Interviewer: The target is an HD domain-containing protein from Bacillota: MRNTNIIYELPFIQAHLEELDSLEATRIYCRHNLEHFLSVARICYTLCLEQKVNIPKDLIYTTALLHDLGRVEEIKHGTSHDHASVDLAIQALTYTDYTAEEQASILKAIGNHRGRDVATTDDTFVQLFKQADNLSRDCYNCRVRDLCKWSDERKNLHIKY

The starting minibinder is: LDEEIPALEKEIISLFRKYIKNGYVTDKQAKEFAKLFRKGNKLRREKRRLKRSGKGSGKPSRRR

Co-folded model of the target and the binder:
């Protein structure tokens, strides 16, 4: 997890994580925080192991750490969180030893992770990452499940990961 | 180097913004990003090499 820890320890990444916690402190729906990001990473890595998909663990965790940090800019300035998350990712990836192809794969997954459309793409990593992002929501334990706009078909009403 | 690296980062950001309007980044678009990342990685390695040798970027100092 060398590259994930390099990114996690970057001052501007730490600042975004702390600010996101503060901005979402009163949110009644699913929050965006480090615990959520690590849940997405763990589920995605578990899916890869189950399906025998050979994606580096470090790459999965880096993608999860970065994928929603732009929520800070969205809350504060109305900027698209996809847009802001990618800006942060491009800068953070410069500190890593990922190959250019790995950097592009991370960016592609971040850009395609939107829950608006869970339809599969042609990329196995993007598919599994989107699935993990959905599965990370603990709808079976959510106190506001009945207020949530997700359909029951989309909700996670049973423990699966 | 000092001007090329920021310009390349702006190019990557601009290209990504163009492609995510529909919420999708295709394989072809990802290959374009890989080309730009490869170029950026090469420039950053060269900048680090020059700094280790004590050679600057060539930009004039704001103050002496």
């Amino acid at each position: 997890m060398r590259n994930t820890n390099i990114i996690y320890e970057l001052p501007f990444i730490q600042a975004h994580l702390e600010e996101l916690d503060s901005l979402e402190a009163t949110r009644i729906y699913c929050r965006h925080n480090l615990e959520h990001f690590l849940s997405v990473a763990r589920i995605c890595y578990t899916l890869c192991l189950e399906q025998k998909v050979n994606i580096p663990k470090d790459l999965i965790y880096t993608t999860a750490l970065l994928h929603d940090l732009g929520r800070v800019e969205e809350i504060k300035h109305g900027t698209s969180h996809d847009h802001a998350s990618v800006d942060l990712a491009i800068q953070a990836l410069t500190y890593t030893d990922y190959t250019a192809e790995e950097q592009a794969s991370i960016l592609k997954a971040i850009g395609n992770h939107r829950g608006r459309d869970v339809a599969t793409t042609d990329d196995t990593f993007v598919q599994l990452f989107k699935q993990a992002d959905n599965l990370s929501r603990d709808c079976y334990n959510c106190r506001v499940r009945d207020l949530c706009k997700w359909s029951d078909e989309r909700k996670n009403l049973h423990i699966k990961y | 180097l000092d001007e090329e690296i920021p310009a390349l980062e702006k190019e990557i950001i601009s290209l990504f913004r163009k492609y995510i309007k529909n919420g999708y980044v295709t394989d072809k678009q990802a290959k374009e990003f890989a080309k730009l990342f490869r170029k950026g990685n090469k420039l950053r390695r060269e900048k680090r090499r020059l700094k280790r040798s004590g050679k600057g970027s060539g930009k004039p100092s704001r103050r002496r």

All structures and binding effects discussed here are predicted by computation, not measured in a laboratory.

What does E9I+I20S do to the binder?

Designer: It ranks better and becomes the incumbent, the design that later changes build on. In the first helix, E9 only grazes target T94, while I9 grazes both T94 and I90, a surface that may suit an uncharged side chain. Binder I20 rests against target D82 and G111, whereas the smaller S20 just brushes H83. Neither change can be credited alone.

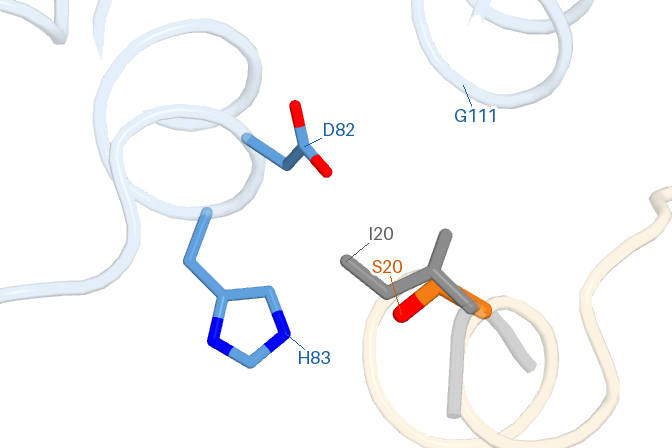
I20S near target D82, H83 and G111, with the old side chain gray, the new one orange and target residues blue. Only one of the repeated predictions is pictured each time, with dashes for its possible hydrogen bonds; the discussion ignores those that don't recur across predictions.

Interviewer: How does V25M+R44T compare?

Designer: It ranks worse, so the incumbent stays. In the binder's loop, V25 lies against target K108 and N112 and makes a backbone hydrogen bond to N112. R44, in the second helix, touches target T94. The variant has no reliable placement, and either change could be responsible.

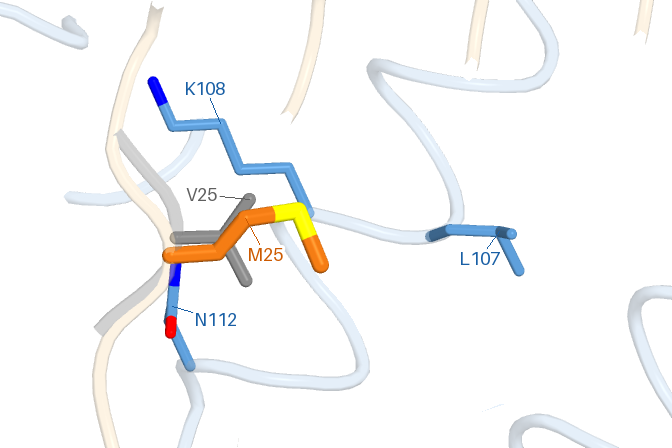
V25M beside target L107, K108 and N112.

Interviewer: And V25Q by itself?

Designer: That is predicted to be very harmful and is dropped. Its binding geometry is uncertain, but compact, branched valine may hold the loop against target K108 and N112 better than a long, flexible side chain does. That would also fit the methionine result.

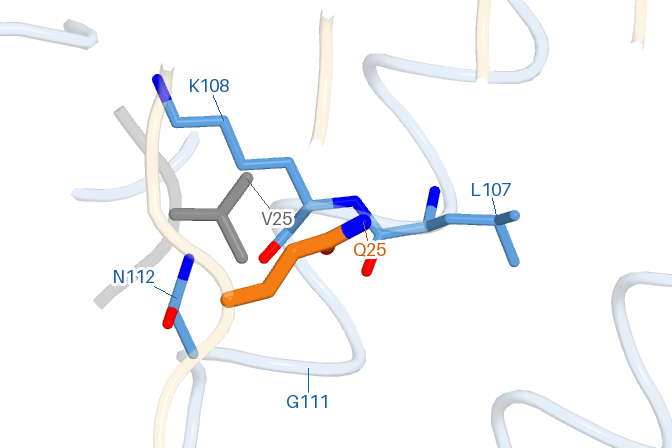
V25Q with target L107, K108, G111 and N112.

Interviewer: What about F37N, in the second helix?

Designer: It ranks far worse. The binder's F37 ring sits among target A100, Q103, A104 and L107, a largely nonpolar patch. Small, polar asparagine probably cannot cover it, though the variant gives no dependable structure to check.

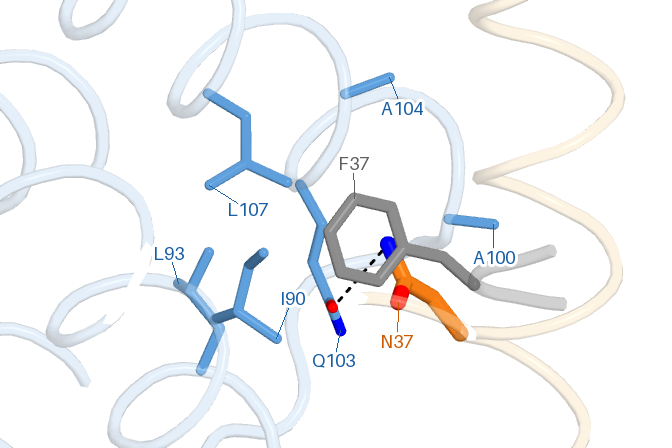
F37N among target I90, L93, A100, Q103, A104 and L107.

Interviewer: What happens with R44W?

Designer: This step is predicted to be helpful, and W44 is kept. Like arginine, it leans on target T94, but with a broad, rigid ring that may shift how the helix sits. Binder A34 now reaches target A100, binder F37 trades target A104 for L93, and binder R45 hydrogen-bonds to the backbone of target T96. Binder V25 loses its packing against target N112.

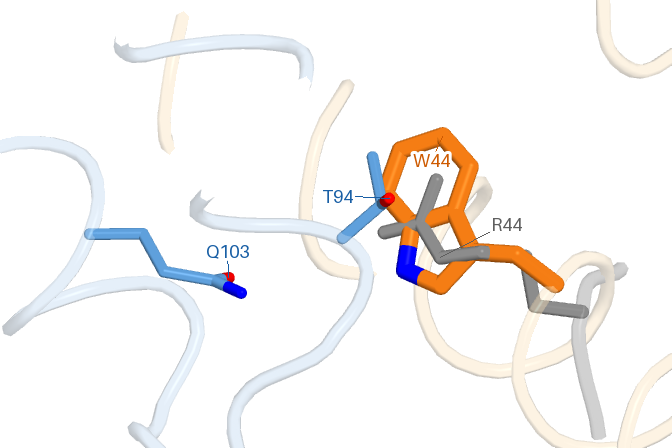
R44W next to target T94 and Q103.

Interviewer: One turn along that helix, what does R48V do?

Designer: It ranks worse, so R48 stays. The arginine hydrogen-bonds to the backbone of target T94 and lies against Y95. Valine keeps no lasting contact, presumably because it is short and its side chain cannot donate a hydrogen bond.

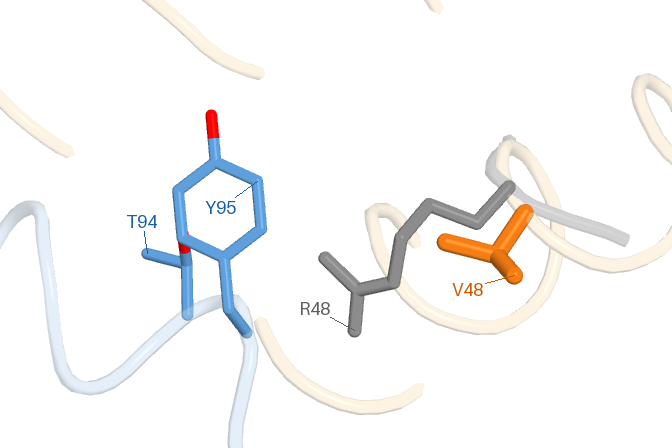
R48V by target T94 and Y95.

Interviewer: How does F37K fare?

Designer: Far worse than the incumbent, where F37 meets target L93, A100, Q103 and L107. The lysine variant cannot be placed with confidence. Losing the ring and bringing a charge into that greasy patch are both plausible costs.

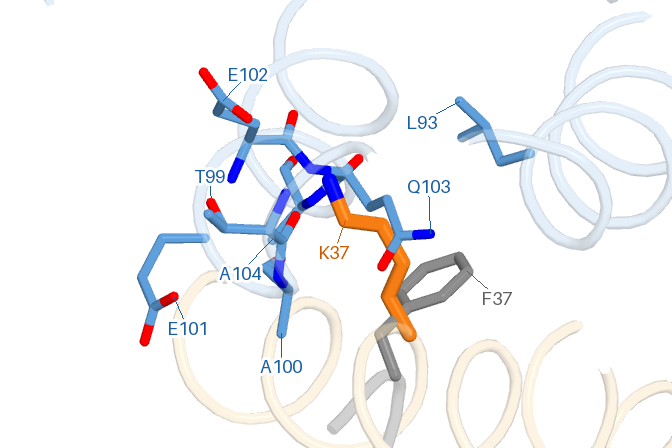
F37K laid onto the incumbent's pose, near target L93, A100, Q103 and A104.

Interviewer: And F16I, in the first helix?

Designer: The prediction is that it does great harm. Binder F16 covers target V86, L107 and G111, and the variant's position is unresolved. Isoleucine is also hydrophobic, so shape probably matters: glycine has no side chain, leaving room for a flat ring to lie close to the target helix.

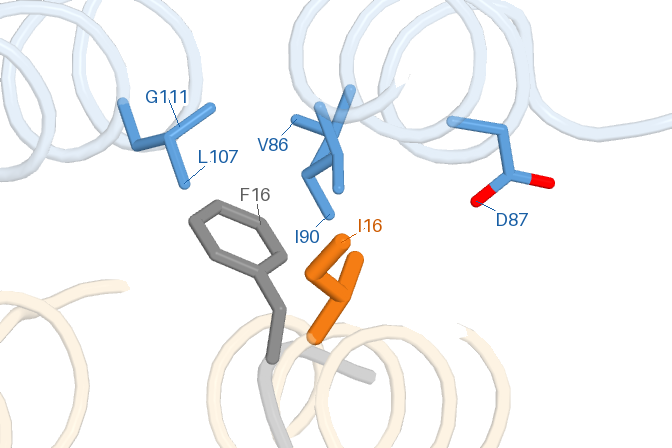
F16I laid onto the incumbent's pose, near target V86, I90, L107 and G111.

Interviewer: What comes of F37H+R45V?

Designer: The pair ranks far worse and yields no trustworthy complex. Histidine keeps a ring at binder position 37, but a smaller, more polar one. Valine removes an arginine that hydrogen-bonds to the backbones of target T96 and Y98 and touches D97. The two costs cannot be separated.

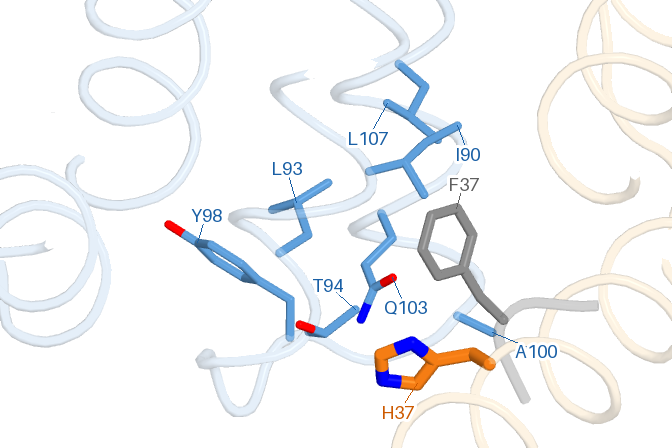
F37H among target I90, L93, A100, Q103 and L107.

Interviewer: What about P6A+F16Y?

Designer: It is predicted to be harmless, ranking about the same, and is not adopted. Binder position 6, in the first helix, has no stable target contact as proline or alanine. Y16 keeps the ring against target V86 and G111 but loses L107.

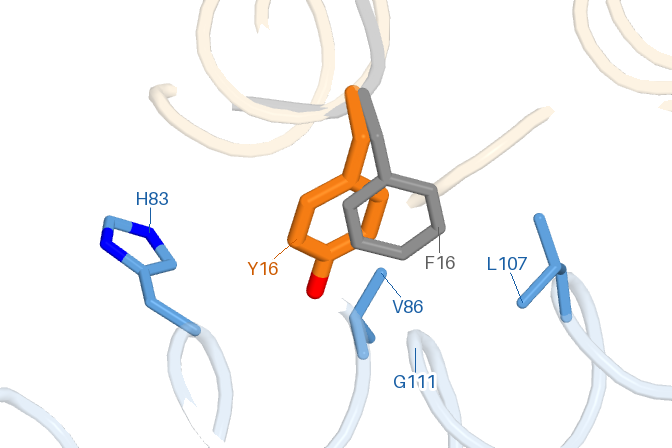
F16Y with target H83, V86, L107 and G111.

Interviewer: Where does F16A+D27P land?

Designer: It ranks far worse, with no reliable pose. Alanine removes the ring at binder position 16. In the second helix, D27 forms a salt bridge with target K108, though it also sits near the like charges of D122 and D123. Proline removes that charge and constrains the backbone. Losing the ring might suffice, given F16I, but this step does not isolate it.

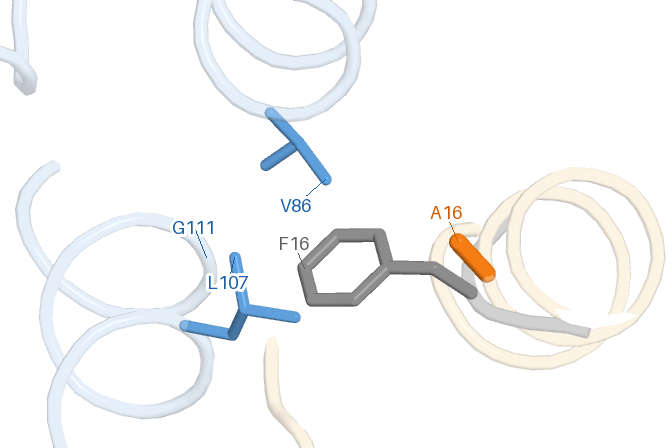
F16A laid onto the incumbent's pose, by target V86, L107 and G111.

Interviewer: What does F33I do?

Designer: It ranks far better and is carried forward. In the second helix, F33 makes only glancing contact with target A104, whereas I33 settles against it. Binder F16 also gains contact with target K108. The smaller side chain may let the helices seat more snugly.

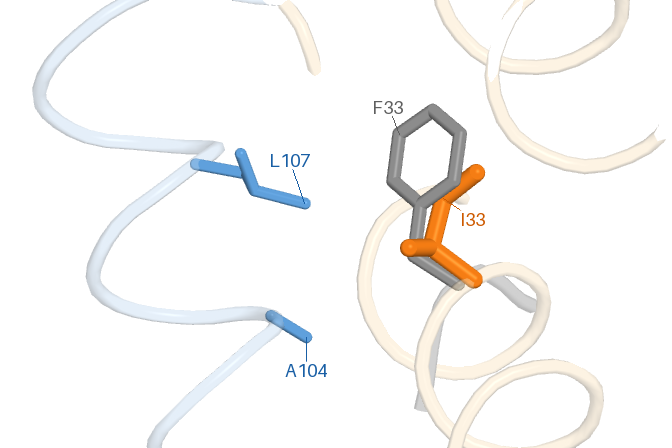
F33I facing target A104 and L107.

Interviewer: On that incumbent, how is L8T+F16Y?

Designer: It is predicted to be harmful. Binder position 8, in the first helix, holds no steady contact either way. Y16 still touches target V86, L107 and G111 and adds hydrogen bonds to the backbones of the latter two, but loses K108. That target lysine also loses binder A30 while gaining V25.

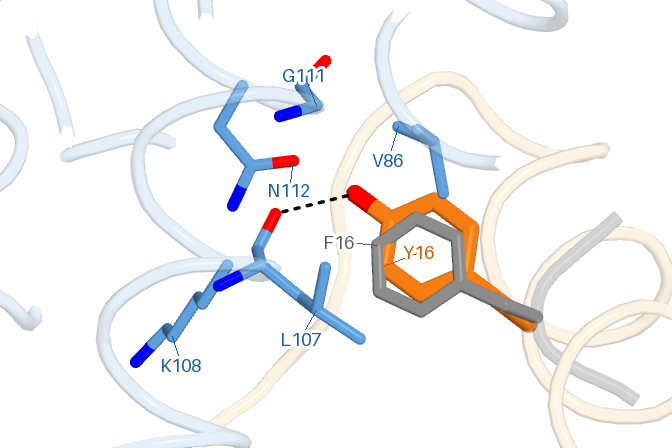
F16Y with target V86, L107, K108, G111 and N112.

Interviewer: And F16Y alone?

Designer: It also ranks worse, so F16 stays. The same hydrogen bonds form, but target K108 loses its packing with binder positions 16, 24 and 30. Tyrosine is tolerated alongside P6A, before F33I, so perhaps the hydroxyl costs more once the ring sits against target K108. Added hydrogen bonds need not repay disturbed packing.

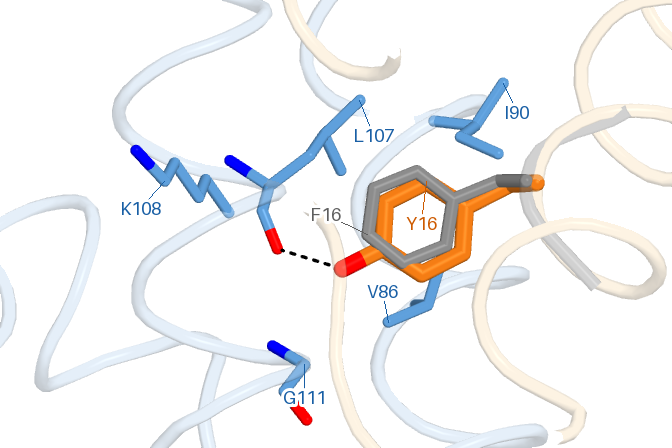
F16Y amid target V86, I90, L107, K108 and G111.

Interviewer: What about Y24S, in the loop?

Designer: The ranking is about level, and the incumbent stands. Binder Y24 lies against target K108, N112 and T121 and hydrogen-bonds to D122. Serine bonds to target D117 instead, and binder A30 loses target K108. The contacts do not explain why so much lost packing is harmless.

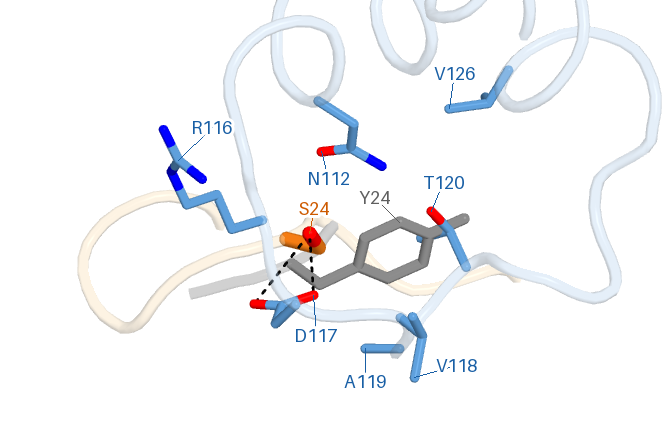
Y24S near target N112, R116, D117 and T120.

Interviewer: How does I12M+N41S do?

Designer: It ranks far worse. In the first helix, I12 rests on target I90, and in the second, N41 hydrogen-bonds to target Q103. Methionine is more flexible and serine may be too short to reach, but with two changes and an uncertain structure, the cause stays open.

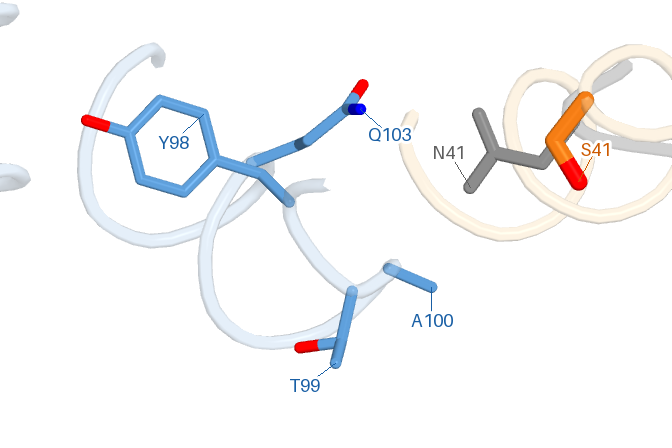
N41S beside target Y98, T99, A100 and Q103.

Interviewer: Which design is best overall?

Designer: The one carrying E9I+I20S+F33I+R44W, which ranks far better than the start and has a confidently predicted interface: LDEEIPALIKEIISLFRKYSKNGYVTDKQAKEIAKLFRKGNKLWREKRRLKRSGKGSGKPSRRR

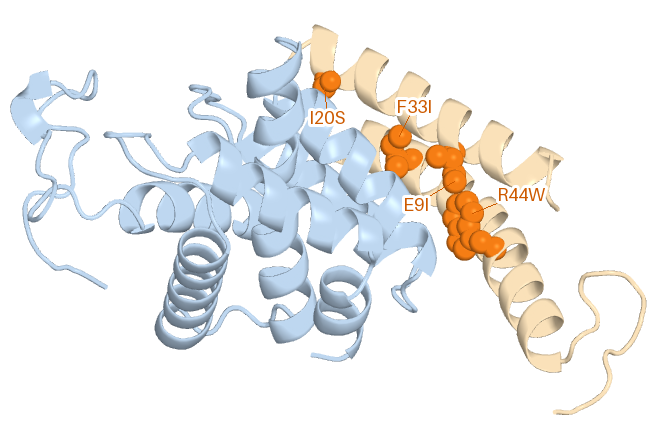
The final complex, with the target pale blue, the binder pale orange and side chains that differ from the start as orange spheres.

Interviewer: What does this target want from a binder?

Designer: The predictions favor a nonpolar core built on two binder phenylalanines: F16 against target V86, L107, K108 and G111, and F37 against target I90, L93, A100, Q103 and L107. They prefer isoleucine to phenylalanine at binder position 33, facing target A104, and favor tryptophan at 44, on target T94, and valine at 25 in the loop. Binder I12 and I13 cover target I90, while I9 and S20 are supported only as a pair.

Around that core, the predictions favor a long hydrogen-bond donor at binder position 48, reaching the target backbone. The model also keeps hydrogen bonds from binder N41 and R45, and salt bridges from binder R17, D27 and R38 to target D87, K108 and E101 respectively, though none is tested alone.

The changes to avoid in the binder are polar or charged residues at 37, long flexible ones at 25, valine at 48, and either losing the ring at 16 or, with I33 present, adding a hydroxyl to it.